# Tuning an antibody against YabP, swap by swap

The target is the sporulation protein YabP from Polycladospora coralii, or possibly one domain of it. Its binding site consists mostly of strands, with a few loop residues, and mixes hydrophobic side chains with polar and acidic ones. The binder is an antibody Fv, a pair of heavy-chain and light-chain variable domains.

Target sequence: MIEEEMKTTTHEIVMTNRNVMEVSGVISVESFDSEEFLLQTDYGYLGIRGQDLHIQNLDLEEGRVSIEGHILDISYLDIQTPRAEKAKGLLGRLFK

Starting design: VH: EVQLQESGPSLVKPSQTLSLTCSVTGVSLRTYIWNWIRKFPGNKFEYMGYIIHNDNAEYNPSLKSRISFTRDTSKNQFYLKLNSVTTEDTATYYCAIIQKGIWGAGTTVTVSS VL: DVVMTQSPVSLPVSLGDQASISCRSSQSLLSGSGYNDLHWFLQKPGQSPKLLIYKASNRASGVPDRFSGSGSGTDFTFKISRVEAEDLGVYFCFQGLKMPYTFGGGTKLEIK

All structures here are predicted, and the binding outcomes are computed from them rather than measured. Numbering runs sequentially along each chain, without an antibody numbering scheme. Each design modifies the best one so far, called the reference, and only improvements are carried forward.

## Heavy-chain R30Y and N54L, light-chain S61G

Should we avoid combining heavy-chain R to Y at position 30 and N to L at 54 with light-chain S to G at 61? Yes, predicted binding drops.

In the reference, heavy-chain R30 hydrogen-bonds to the target backbone at I27, and N54 does so at V29 and E30. Light-chain S61 has no steady contact. The variant cannot be placed confidently, so losing those bonds is only a plausible cause.

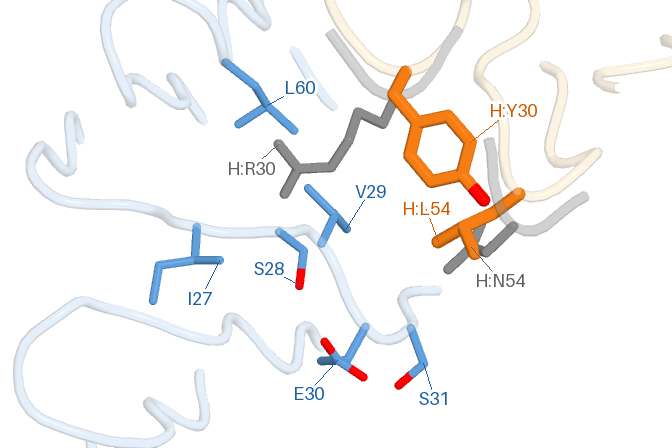
Heavy-chain R30Y and N54L near target I27, V29 and E30, with old side chains gray, new ones orange and target residues blue. Throughout, dashed lines are the polar contacts of just the one model drawn; some don't hold up in repeat predictions, and the text doesn't count them.

## Heavy-chain Y32Q, light-chain S31T and Y101E

Assume heavy-chain Y to Q at position 32 joins light-chain S to T at 31 and Y to E at 101. Is binding predicted to drop? No, it stays about level.

Heavy-chain Q32 hydrogen-bonds to target D59, replacing tyrosine's packing there and its bond to E61. Light-chain 101 loses its bond to the target's I55 backbone, while 31 remains peripheral. Elsewhere, heavy-chain H53 gains a backbone bond as N54 and N56 give some up, so gains may offset losses.

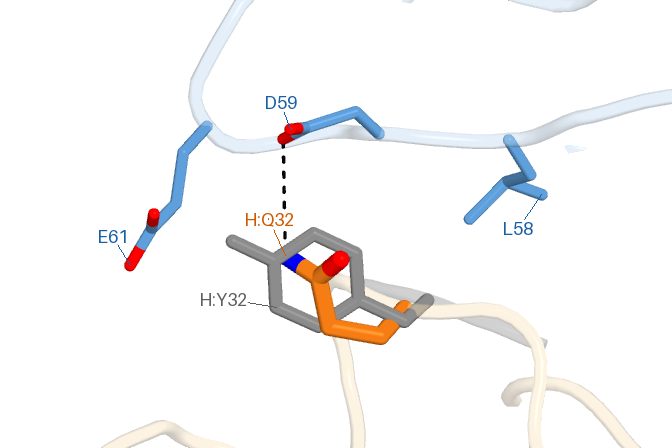
Heavy-chain Y32Q beside target L58, D59 and E61.

## Heavy-chain I33Y, light-chain L97V

How does heavy-chain I to Y at position 33 rate alongside light-chain L to V at 97? Most likely harmful, the prediction says.

Heavy-chain I33 rests on target I55 and L58, and light-chain L97 on target E68. No reliable pose emerges afterwards. Tyrosine may be too bulky, but this pair cannot assign blame.

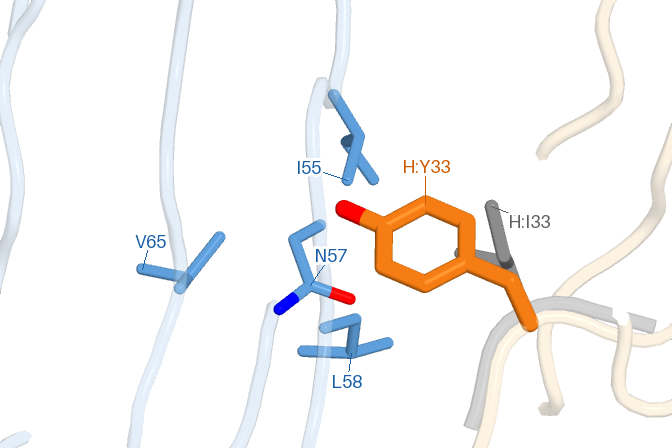
Heavy-chain I33Y laid onto the reference pose, near target I55, N57 and L58.

## Heavy-chain I52Y and Q99L, light-chain A60W

Do heavy-chain I to Y at position 52 and Q to L at 99, plus light-chain A to W at 60, tighten or loosen the modelled complex? Neither; it holds about equally well.

Heavy-chain Y52 still covers target V29 and F32, trading I55 for L58, which suggests room for a ring. Heavy-chain 99 lets go of target N57, and light-chain 60 makes no steady contact either way.

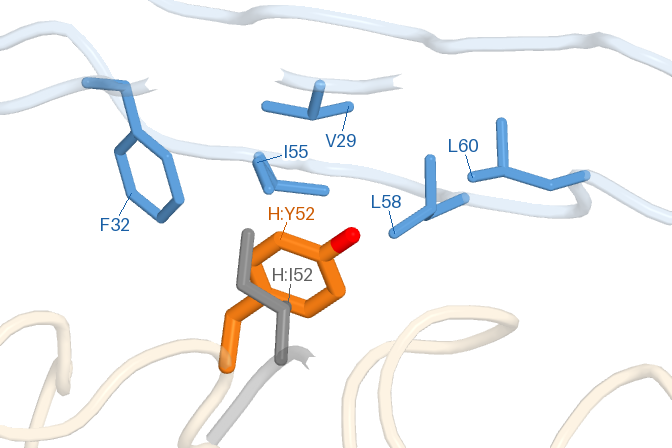
Heavy-chain I52Y among target V29, F32, I55 and L58.

## Heavy-chain N54G, light-chain S33R

Is binding better or worse with heavy-chain N to G at position 54 and light-chain S to R at 33? Neither; predicted binding looks about equal.

Glycine gives up the backbone bonds to target V29 and E30. Arginine turns a hydrogen bond with target E22 into a salt bridge and leans on V20, possibly compensating.

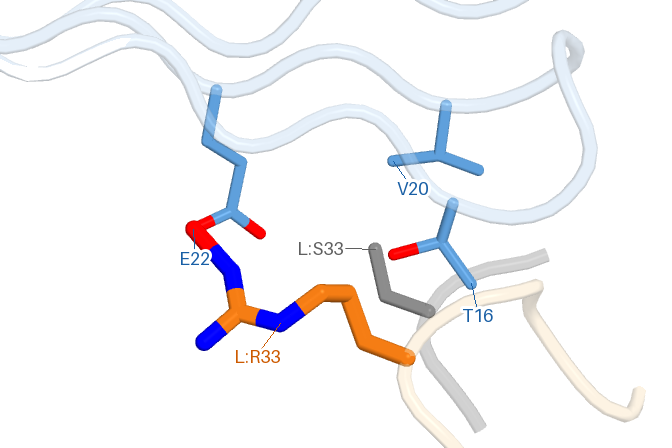
Light-chain S33R near target T16, V20 and E22.

## Heavy-chain T31S, light-chain L97V

Suppose we swap heavy-chain T to S at position 31 and light-chain L to V at 97. Is that an upgrade? Yes, a predicted upgrade, and both swaps enter the reference.

Serine keeps the backbone-to-backbone bond with target L60 and adds a hydrogen bond to E61, whose carboxylate suits a hydroxyl partner. Heavy-chain V27 now meets E61 too. The shorter light-chain V97 merely grazes target H54 and E68. Serine looks the likelier contributor, though neither swap is isolated.

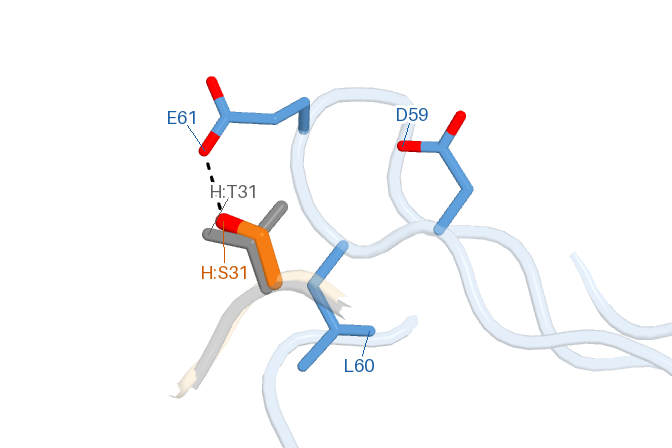
Heavy-chain T31S beside target D59, L60 and E61.

## Heavy-chain Y32L

Should heavy-chain Y to L at position 32 be avoided? Yes, computed binding falls.

Tyrosine lies against target D59 and E61, whereas the leucine variant has no dependable pose. Since glutamine is tolerated in combination, this acidic patch may prefer a side chain with a polar group.

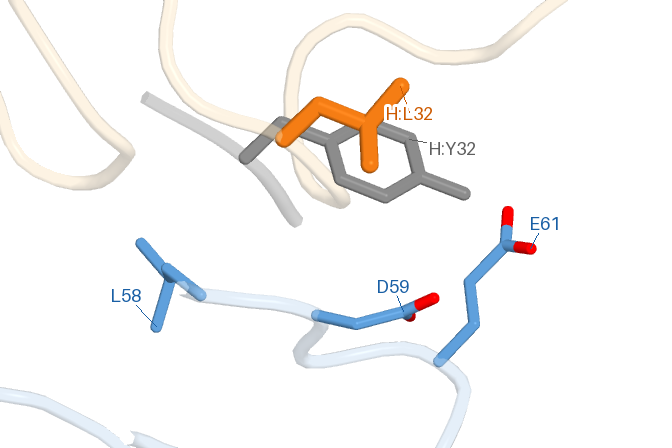
Heavy-chain Y32L near target L58, D59 and E61.

## Heavy-chain I33M

Assume heavy-chain I to M at position 33 is introduced. Is binding predicted to drop? No, it is predicted to rise, making this the reference.

Methionine touches the same target residues, I55, N57 and L58, while heavy-chain H53 gains packing against target S28 and L60. The flexible, unbranched side chain may let the neighbouring loop settle closer.

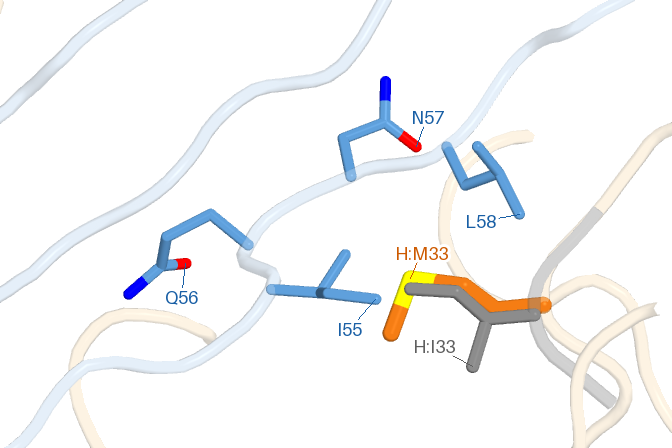
Heavy-chain I33M against target I55, N57 and L58.

## Heavy-chain N56L, light-chain G32L

How does heavy-chain N to L at position 56 rate with light-chain G to L at 32? Most likely harmful to predicted binding.

Heavy-chain L56 keeps target F32 and adds S31. Light-chain L32 presses on target N19 and E68, where glycine only skims the surface nearby. These added contacts do not explain the decline.

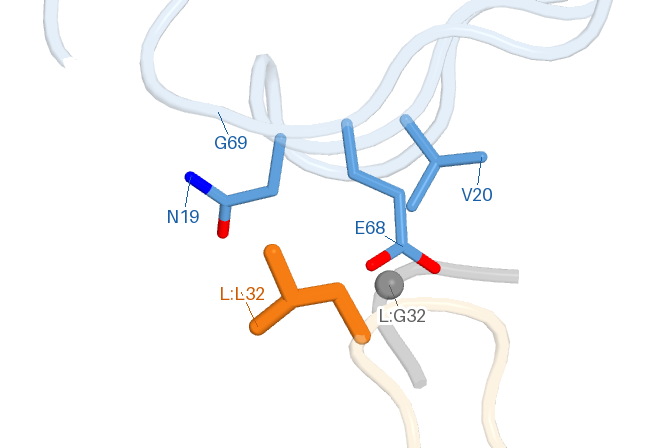
Light-chain G32L near target N19, V20, E68 and G69.

## Heavy-chain E58S, light-chain G32Y and S33K

Does heavy-chain E to S at position 58, with light-chain G to Y at 32 and S to K at 33, tighten or loosen the complex? It loosens the modelled complex.

Glancing light-chain contacts become firmer: tyrosine meets target N17 and N19, and lysine forms a salt bridge with E22. Heavy-chain 58 has no steady partner before or after. Heavy-chain H53 slips off target L60, but the contacts offer no clear explanation.

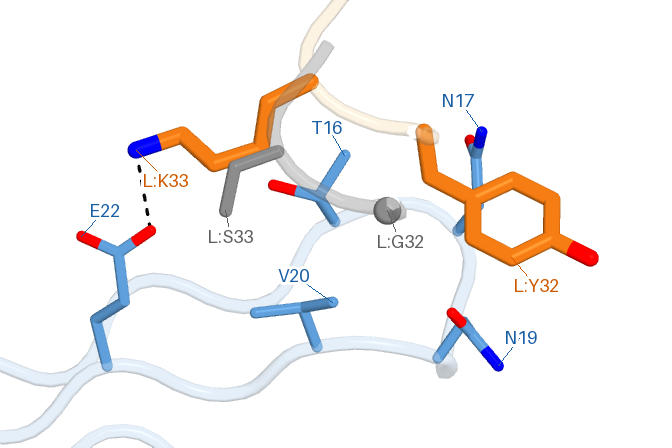
Light-chain G32Y and S33K beside target T16, N17, N19 and E22.

## Heavy-chain M33Y

Does heavy-chain M to Y at position 33 leave binding better or worse than the reference? Far worse, by prediction.

Methionine's fit against target I55, N57 and L58 gives way to an uncertain pose. This time tyrosine acts alone, supporting the idea that a rigid ring does not fit here.

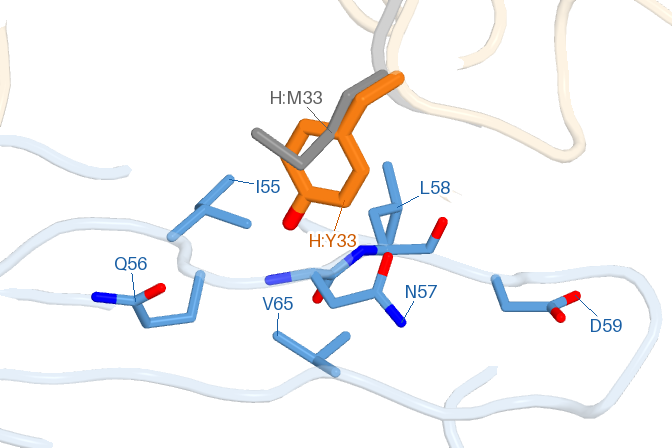
Heavy-chain M33Y laid onto the reference pose, near target I55, N57 and L58.

## Heavy-chain S31I, light-chain G96I

Suppose we swap heavy-chain S to I at position 31 and light-chain G to I at 96. Is that an upgrade? No, the prediction is more of a wash.

Heavy-chain I31 retains the backbone bond to target L60 and exchanges the E61 hydrogen bond for packing on L60, perhaps an even trade. Light-chain I96 just brushes target Q56.

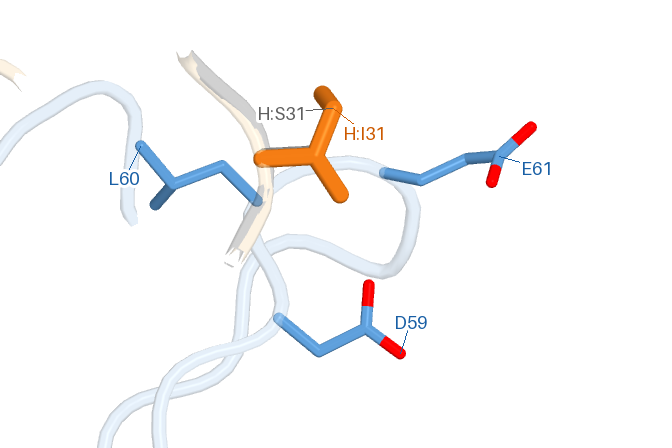
Heavy-chain S31I beside target D59, L60 and E61.

## Heavy-chain R30S

Should heavy-chain R to S at position 30 be avoided? Yes, binding is expected to drop.

Arginine hydrogen-bonds to the target's I27 backbone and lies along L60. Serine, apparently too short, loses the bond and scarcely reaches L60.

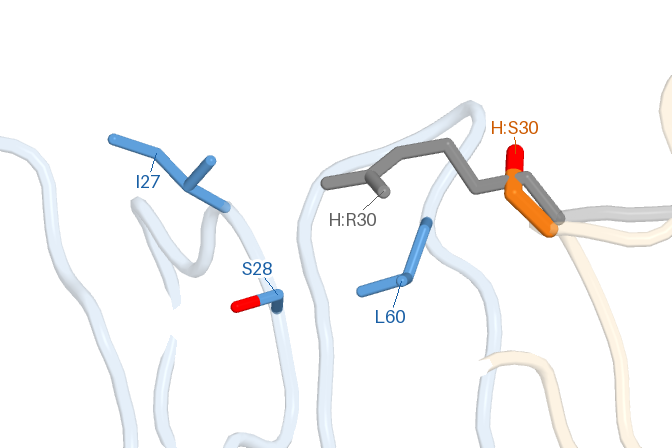
Heavy-chain R30S near target I27, S28 and L60.

## Heavy-chain H53I, light-chain D37N

Assume heavy-chain H to I at position 53 accompanies light-chain D to N at 37. Is binding predicted to drop? Yes, it is.

Histidine contacts target S28, V29 and L60 and bonds to the V29 backbone. Isoleucine holds none of these, and heavy-chain R30 loses its bond to target I27. These losses may explain the result, although light-chain 37 also drops a faint contact with target Q56.

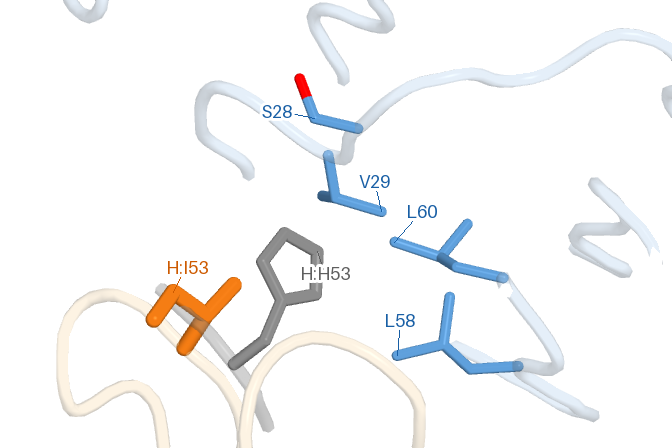
Heavy-chain H53I near target S28, V29 and L60.

## Heavy-chain S31T, M33F and N56L

How do heavy-chain S to T at position 31, M to F at 33 and N to L at 56 rate together? Most likely very harmful, with a large predicted loss.

The old residues contact the target around E61, I55 and F32, respectively, and the variant finds no trustworthy placement. Phenylalanine is the natural suspect, given tyrosine's results at 33, but it is not tested alone.

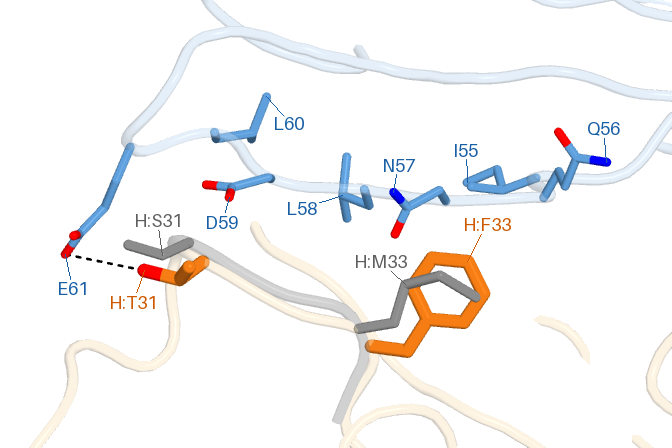
Heavy-chain S31T and M33F along target I55 through E61.

## Heavy-chain H53V and N56L, light-chain G32L

Suppose we combine heavy-chain H to V at position 53 and N to L at 56 with light-chain G to L at 32. Is that an upgrade? Yes, predicted binding improves, and all three swaps are kept.

Heavy-chain V53 lacks histidine's backbone bond but stays against target V29 and L60, while L56 spreads from target F32 to V29 and S31. Light-chain L32 covers target N19, E68 and G69. New hydrogen bonds link heavy-chain N54 to target S28, and light-chain S33 to target Q56 and E68.

The two leucines alone fare worse against the same reference, so valine makes the difference in their company. Being smaller than histidine or isoleucine, it may let the loop seat better. Its effect without them is unknown.

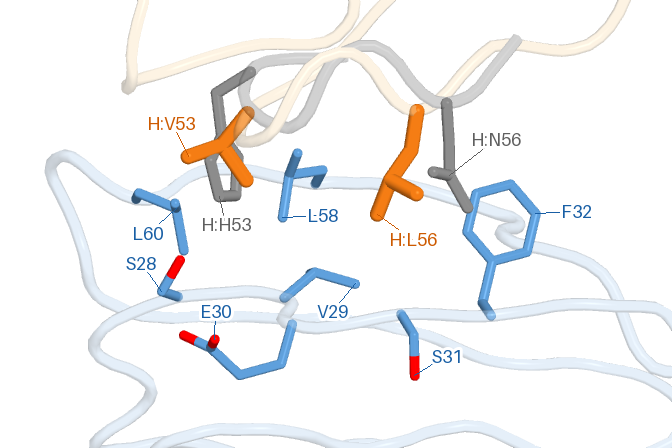
Heavy-chain H53V and N56L near target V29, S31, F32 and L60.

## The resulting design

That last design is the best overall: VH: EVQLQESGPSLVKPSQTLSLTCSVTGVSLRSYMWNWIRKFPGNKFEYMGYIIVNDLAEYNPSLKSRISFTRDTSKNQFYLKLNSVTTEDTATYYCAIIQKGIWGAGTTVTVSS VL: DVVMTQSPVSLPVSLGDQASISCRSSQSLLSLSGYNDLHWFLQKPGQSPKLLIYKASNRASGVPDRFSGSGSGTDFTFKISRVEAEDLGVYFCFQGVKMPYTFGGGTKLEIK

It carries heavy-chain T31S, I33M, H53V and N56L with light-chain G32L and L97V. Its predicted binding is far better than the starting design's, with moderate confidence in the modelled interface.

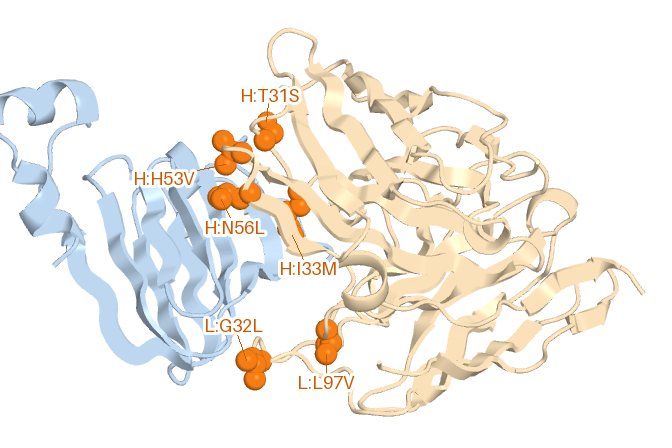
The final complex, with the target pale blue, the binder pale orange and side chains changed from the start as orange spheres.

## What YabP wants from a binder

The predictions favor a heavy chain that covers the target's hydrophobic V29, F32, I55, L58 and L60. That means flexible methionine at heavy-chain 33, Y50 against target F32, isoleucine or tyrosine at 52, and compact valine at 53 combined with leucines at heavy-chain 56 and light-chain 32.

Around that core, they favor polar partners. Heavy-chain R30 and N54 reach the target backbone, while heavy-chain S31, Y32 and K100 meet the acidic D59 and E61 patch, with position 31 fairly tolerant. Light-chain S33 and Y35 hydrogen-bond to target Q56.

They disfavor aromatic rings at heavy-chain 33 most strongly, along with leucine at 32 and a short side chain at 30. Extra contacts are no guarantee: neither design that adds a salt bridge to target E22 improves predicted binding.